# Single-residue variants of a nanobody designed against polynucleotide kinase

Target, polynucleotide kinase: MTTKVIFLDIDGVLNNGIDSDTHYDASYGEYFLYSLKCVARLNRLISATGASIVVSSTWRLGLTLKEIRVLLNNMGIFAPVLGVTDDLSRYPCCRGNEIYKWIKDNEELLKYDYYYNYKSYIILDDDTDMLLWQKNNFVNTDGQVGLTAEDVKKAIEILNKEK

Starting nanobody, numbered sequentially along the chain: EVQLVESGGGLVQAGGSLRLSCAASGFTFSDYSMYWYRQAPGKQRVVVASITVSGTAGYSNSVKGRFTISRDNAKNTVYLQMNSLKPEDTAVYYCARLDFDFSDAESHWGQGTQVTVSS

Modelled complex:
């Protein structure tokens, strides 16, 4: 069984400027901004691929993995959350380096499909600071609208690519 | 067009059980993930459970272990079995198909069914 991973940003992916609402989260006593439609699109992607989540968002900063799992569950995201990317902001590197480090640290988990290693993950992010070799696994959202049906189609094609 | 009709709500004592049903029509039911949401008085509508096209269920932490979502694609129906009910479960429960198509401005919700749990 090949483990498939979504590296998930949240701002500009699960929220947007057109249909996001603030949602009270009693677990935190705080409001969080996200779009129910974007969450539904993510859940469609998860359903079509069986992918698990690794959070790459700045939302992960200052939260434990357990806290991130609770937050995503309260948003209606029920897929397995395998982890969060490390914060490498003290070094001169980008989001793509944080994602690459997670892949390297978890190479054993991702090895089931040695010949198709590049199809075992995708990146959902509205920023473009990824590594060059990540380009073919990168679904760049428009931060004004967030995750679209077309983005989901592209992500499914990448994760389910037979070659 | 798309219709979602909830039923099975009512008044129940704490510790009791209810089974909600949602009859769907106007779309290919088996192609869509389905959701249950609830709205307590004076509060926002919040997710309770989801079920994927393949039948994989997900639950909010507040109901996990007590509620069970299921679907019957032959009957175009999604169910919510609610056990060990608490007063804080009192809410209007909504069945939902959240739209996948970005260009569609409408999410599809049922009219809701009231669940009241008395202490």
């Amino acid at each position: 069984m090949t483990t498939k991973v979504i590296f998930l940003d949240i701002d500009g992916v699960l929220n947007n400027g057109i249909d996001s609402d603030t949602h009270y989260d009693a677990s935190y006593g705080e409001y969080f901004l996200y779009s129910l439609k974007c969450v539904a699109r993510l859940n469609r992607l998860i359903s079509a691929t069986g992918a698990s989540i690794v959070v790459s968002s700045t939302w992960r900063l200052g939260l434990t993995l357990k806290e991130i799992r609770v937050l995503l569950n309260n948003m209606g995201i029920f897929a397995p959350v395998l982890g969060v990317t490390d914060d490498l902001s003290r070094y001169p590197c980008c989001r793509g380096n944080e994602i690459y480090k997670w892949i390297k640290d978890n190479e054993e988990l991702l090895k089931y499909d040695y010949y198709y290693n590049y199809k075992s993950y995708i990146i959902l992010d509205d920023d473009t600071d990824m590594l060059l070799w990540q380009k073919n696994n990168f679904v760049n959202t428009d931060g004004q609208v967030g995750l679209t049906a077309e983005d989901v189609k592209k992500a499914i094609e990448i994760l389910n690519k037979e070659k | 067009e798309v219709q979602l009709v909830e039923s099975g709500g009512g008044l129940v004592q704490a510790g009791g059980s209810l089974r909600l049903s949602c009859a769907a029509s106007g779309f290919t039911f088996s192609d869509y993930s389905m959701y249950w949401y609830r709205q307590a008085p004076g509060k926002q509508r919040v997710v309770v459970a989801s079920i994927t096209v393949s039948g994989t269920a997900g639950y909010s932490n507040s109901v996990k272990g007590r509620f069970t979502i299921s679907r019957d694609n032959a009957k175009n129906t999604v169910y919510l079995q609610m056990n060990s009910l608490k007063p804080e479960d009192t809410a209007v429960y909504y069945c939902a198909r959240l739209d996948f198509d970005f260009s569609d401005a409408e999410s599809h919700w049922g009219q809701g069914t009231q669940v009241t749990v008395s202490s």

All structures and binding outcomes described here are computational predictions rather than measurements.

## CDR1 and CDR2

The CDR1 replacement Ser33→Ile scores far above the starting design and becomes the incumbent, the design on which further replacements are made. Serine has no consistent contact with the target, whereas isoleucine packs against target Asn43, which lies in a helix. The larger, branched side chain probably fills space that serine cannot reach, adding buried surface beside the hydrogen bond that binder Tyr35 makes to the same asparagine.

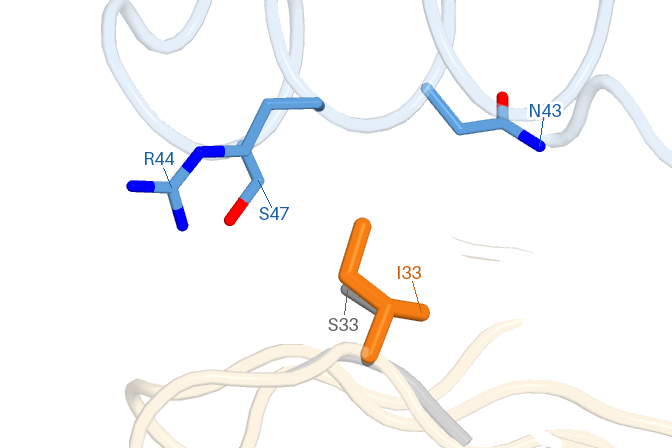
Ser33→Ile with target Asn43, Arg44 and Ser47, showing the old side chain in gray, the new one in orange and target residues in blue. The close-ups each come from a single predicted structure, whose polar contacts are dashed; a bond that most other predictions lack is treated as absent in the text.

In CDR2, Gly58→Arg scores far below the incumbent and is not kept. Gly58 only grazes Phe78 in a target loop, and with arginine in its place no reliable binding pose is predicted. Glycine has no side chain, so a plausible reading is that the two surfaces approach too closely here to admit a long, charged residue.

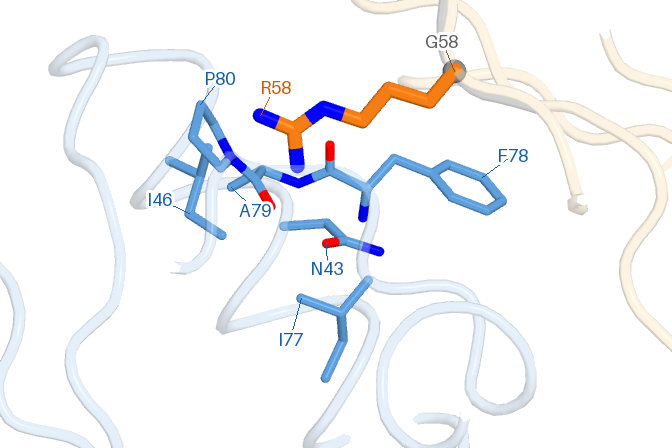
Gly58→Arg, superimposed on the incumbent's pose, with target Asn43, Ile46 and Ile77 through Pro80.

The CDR1 variant Tyr35→Ile also scores far below the incumbent, so tyrosine stays. Tyr35 hydrogen-bonds to target Asn43, while the isoleucine variant cannot be placed on the target with confidence. Isoleucine has neither the reach of the aromatic ring nor its hydroxyl group. Loss of the hydrogen bond is a likely cause, although this replacement does not separate it from the change in shape.

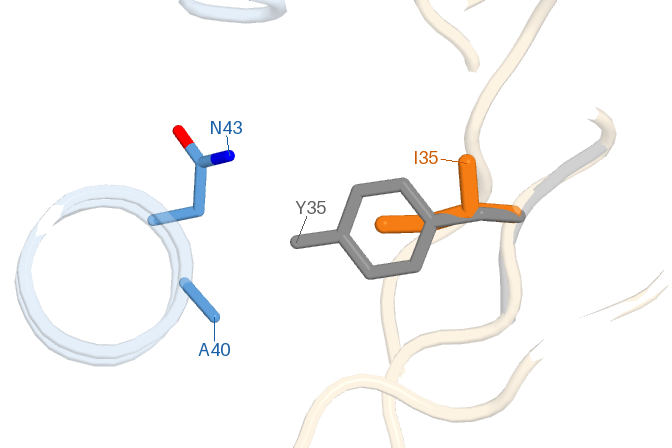
Tyr35→Ile, superimposed on the incumbent's pose, with target Ala40 and Asn43.

With Tyr59→Thr in CDR2, the design scores below the incumbent and is set aside. Both residues hydrogen-bond to target Asn73 through their backbone, an interaction that needs no particular side chain. Elsewhere, binder Phe102 shifts its packing from target Lys153 to Glu150. These contacts do not clearly explain the decline.

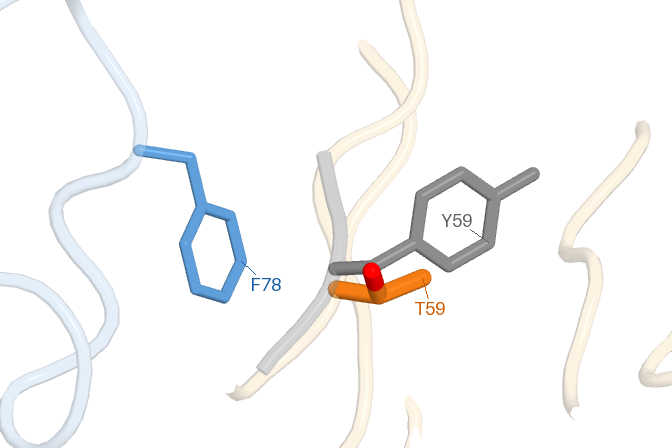
Tyr59→Thr with target Phe78.

## CDR3 and the target helices

Leu98→Ile, in CDR3, scores below the incumbent and is not carried forward. Leucine makes only marginal contact with target Ala40, whereas isoleucine rests against both Lys37 and Ala40. The backbone of binder Phe100 also gains a hydrogen bond to target Arg41, while binder Phe102 loses its packing against target Lys153. Moving the side-chain branch closer to the backbone may shift the loop at a cost that the added contacts do not repay.

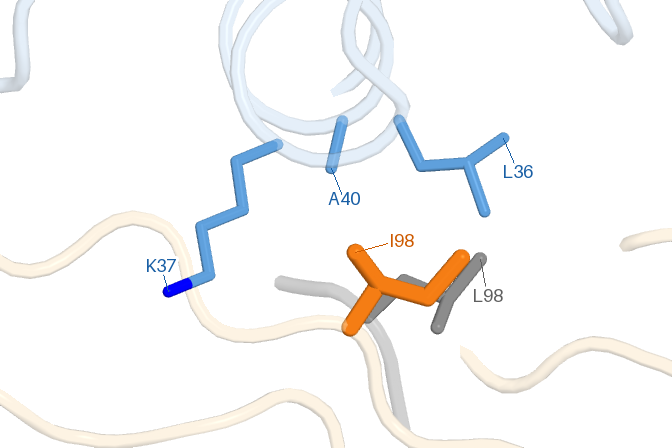
Leu98→Ile with target Leu36, Lys37 and Ala40.

Further along CDR3, Phe102→Ser scores above the incumbent and is retained alongside Ile33. Phenylalanine lies against target Ala149 and Lys153, while serine only brushes Ala149 and Glu150. The gain thus comes with less contact. One interpretation is that a small hydroxyl side chain, which is readily hydrated, suits this charged patch better than a large hydrophobic ring.

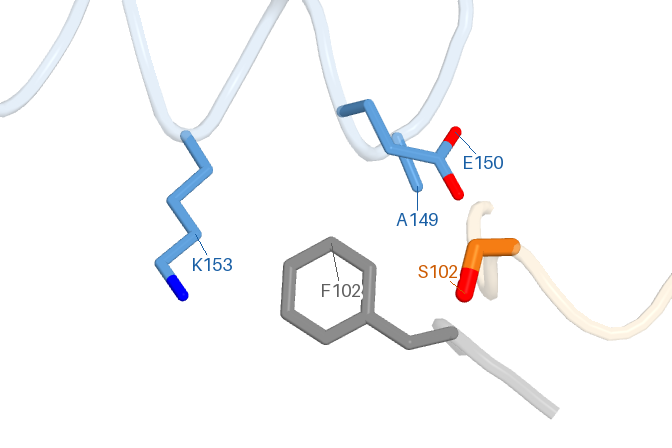
Phe102→Ser with target Ala149, Glu150 and Lys153.

Ser107→Leu, also in CDR3, scores far below the new incumbent and is discarded. Serine is in slight contact with target Lys37, whereas leucine packs against target Leu36 and Ala40, and the backbone of binder Ala105 gains a hydrogen bond to target Arg41. The effects spread beyond the loop. Binder Ile33 moves from target Asn43 to Arg44 and Ser47, binder Tyr35 loses its hydrogen bond to Asn43, and binder Gln44 loses its bond to the backbone of target Tyr24. The added bulk appears to displace the nanobody, trading established polar interactions for local hydrophobic contact.

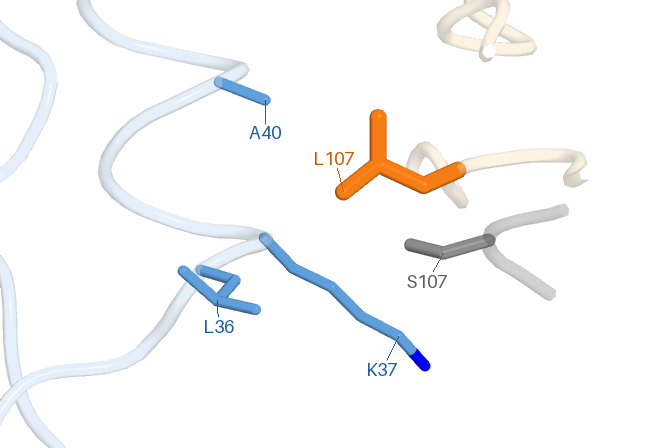
Ser107→Leu with target Leu36, Lys37 and Ala40.

## CDR2 and the target loop around Phe78

The CDR2 replacement Gly58→Gln scores far below the incumbent and is dropped. The light contact between glycine and target Phe78 gives way to a complex with no dependable pose. Because glutamine is neutral, the positive charge of arginine is unlikely to be the whole explanation for the earlier result at this position.

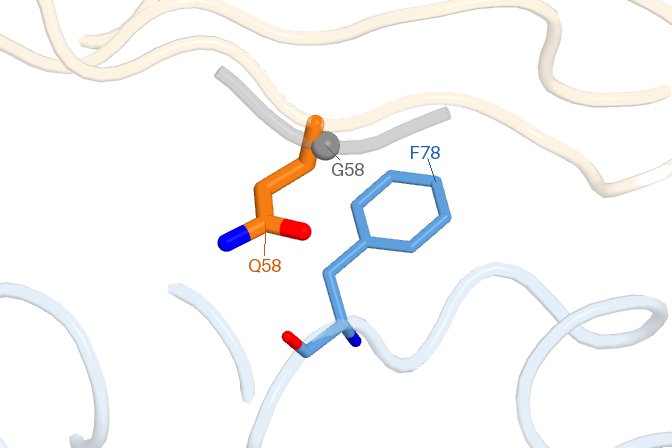
Gly58→Gln with target Phe78.

Gly58→Lys likewise scores far below the incumbent, which is unchanged. Where glycine sits just within reach of target Phe78, lysine leaves the placement of the nanobody uncertain. Lysine can adopt many conformations, yet that flexibility is apparently not enough to accommodate it.

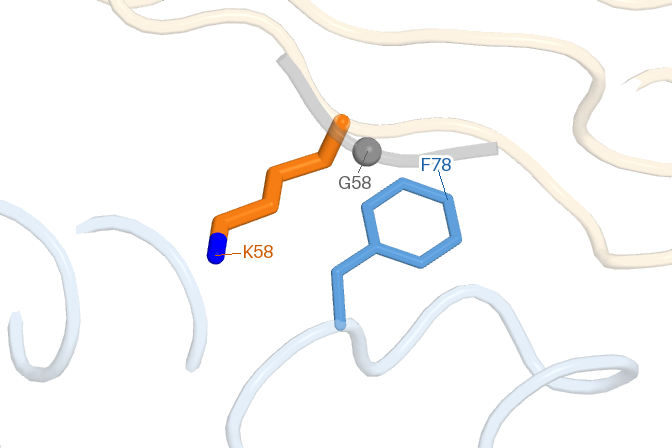
Gly58→Lys with target Phe78.

The Gly58→Leu variant scores far below the incumbent as well, and glycine is kept. Leucine could in principle pack against the ring of target Phe78, which glycine scarcely contacts, but no trustworthy pose emerges. Charged, neutral polar and hydrophobic side chains all give the same result. This suggests a lack of room, or a backbone conformation that favors glycine, more than a mismatch in polarity.

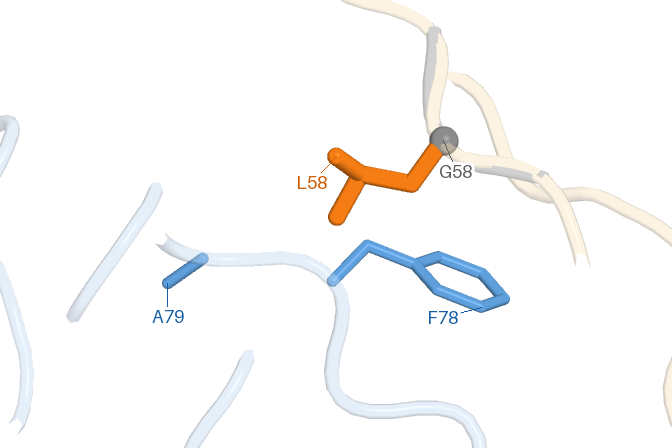
Gly58→Leu, superimposed on the incumbent's pose, with target Phe78 and Ala79.

At the start of CDR2, Ser50→Ala scores below the incumbent and is not adopted. Alanine packs against target Phe78 as serine does, but binder Asn61, in the framework, loses a hydrogen bond to target Asn73. The replacement removes only a hydroxyl group, which may help to maintain the local geometry that supports this bond.

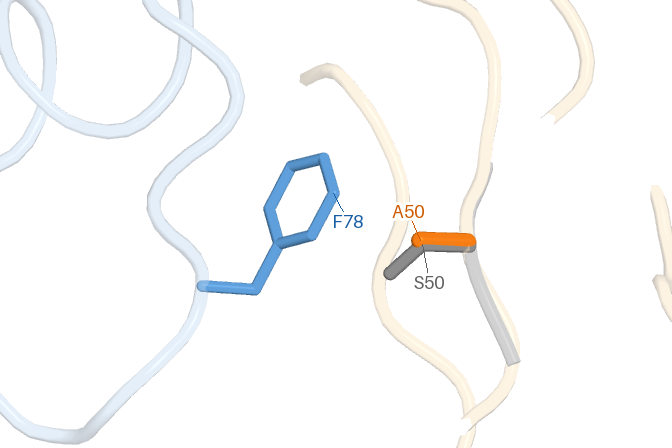
Ser50→Ala with target Phe78.

When the replacement is Ser50→Phe, the variant scores far below the incumbent, and serine remains. Serine fits against target Phe78, whereas phenylalanine yields no well-defined complex. Two aromatic rings can pack favorably, but there is probably no space for a second ring here. Taken with the alanine variant, this points to a preference for a side chain that is both small and polar.

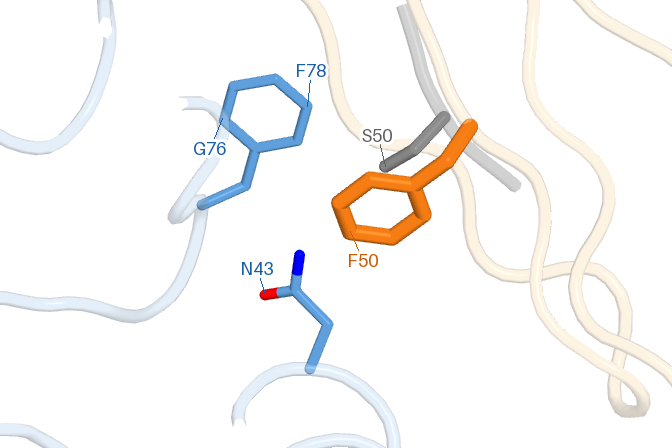
Ser50→Phe with target Asn43, Gly76 and Phe78.

## CDR3 and target Lys37, Arg41 and Arg44

Ala105→Gly in CDR3 scores about level with the incumbent, which keeps its alanine. In the incumbent's model, Ala105 has only a faint contact with target Lys37, while glycine forms a backbone hydrogen bond to it. Alanine makes that same bond in the starting design, so the interaction does not require glycine, and the methyl group seems to matter little.

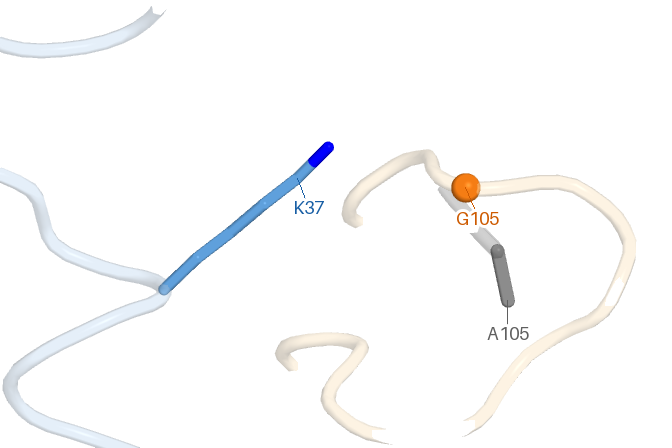
Ala105→Gly with target Lys37.

The CDR3 variant Asp99→Ser scores below the incumbent and is not retained. Aspartate lies at the edge of contact with target Lys37 and Ala40, while serine packs against Lys37. The replacement, however, removes a negative charge facing a target helix that carries Lys37, Arg41 and Arg44. Electrostatic attraction acts beyond the range of direct contact, and its loss plausibly outweighs the closer packing.

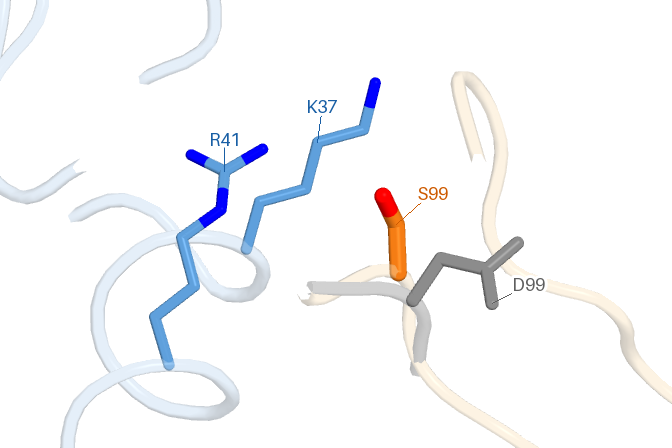
Asp99→Ser with target Lys37 and Arg41.

At the neighboring position, Phe100→Ala scores above the incumbent and is carried forward with Ile33 and Ser102. Phenylalanine lies against target Arg41 and Arg44, whereas alanine only skims Arg44 and Ala149. With the ring gone, binder Asp99 forms a salt bridge to target Arg41. The binder framework also gains packing, with Tyr37 against target Leu36 and Gln44 against target His23. The ring may have obstructed the charge pair and kept the nanobody from settling closer to the target.

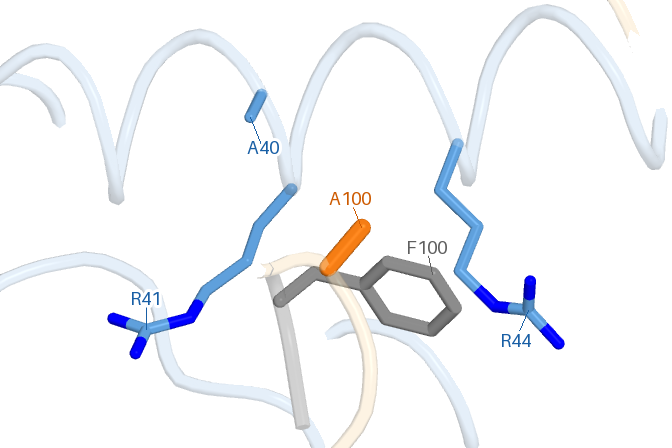
Phe100→Ala with target Ala40, Arg41 and Arg44.

Asp101→Asn, also in CDR3, scores roughly the same as this incumbent, so aspartate stays. Aspartate has glancing contacts with target Arg44 and Ala149, and asparagine keeps only the one with Arg44. Binder Gln44 also loses its packing against target His23. The two side chains are similar in shape, so the result suggests that negative charge matters less at binder position 101 than at 99.

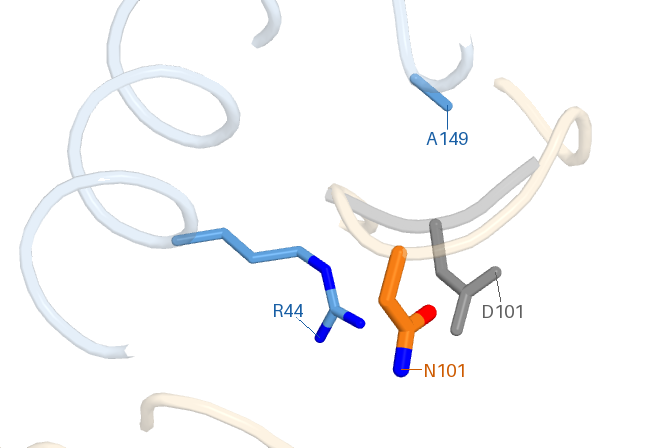
Asp101→Asn with target Arg44 and Ala149.

## The interface as a whole

The best design of the series carries Ser33→Ile + Phe100→Ala + Phe102→Ser. It scores far above the starting nanobody, and its interface is predicted with confidence.

Final sequence: EVQLVESGGGLVQAGGSLRLSCAASGFTFSDYIMYWYRQAPGKQRVVVASITVSGTAGYSNSVKGRFTISRDNAKNTVYLQMNSLKPEDTAVYYCARLDADSSDAESHWGQGTQVTVSS

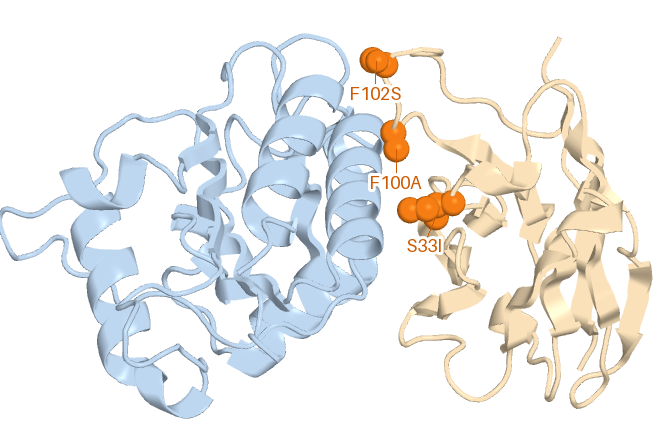
The final complex, with the target in pale blue, the binder in pale orange and the side chains that differ from the start as orange spheres.

The predictions favor a binder that engages target Asn43 through CDR1. A branched hydrophobic side chain, isoleucine, at position 33 packs against target Asn43 and Arg44, and tyrosine at position 35 supplies a hydrogen bond to Asn43. Opposite target Phe78, the favored CDR2 residues are small, with glycine at 58 and serine at 50. Tyrosine is preferred to threonine at binder position 59, although its bond to target Asn73 comes from the backbone.

The binder framework also carries much of the modelled interface. Tyr37 and Trp109 meet target Leu36, Gln44 bonds to the backbone of target Thr22 and Tyr24, Val47 covers target Gly76 and Phe78, and Asn61 bonds to target Asn73. These binder positions are not varied here, nor is CDR2 Thr52, which rests against target Ser47, so their side-chain preferences remain untested.

In CDR3, the predictions favor an acidic residue at 99 to pair with target Arg41, leucine over isoleucine at 98, and small side chains at 100, 102 and 107. Positions 101 and 105 tolerate the conservative replacements tried. The changes to avoid are added bulk at 50, 58 or 107, removal of the charge at 99, and loss of Tyr35 or its hydrogen bond. On this target, extra local packing does not by itself improve predicted binding, particularly when it disturbs hydrogen bonds or charge pairs elsewhere.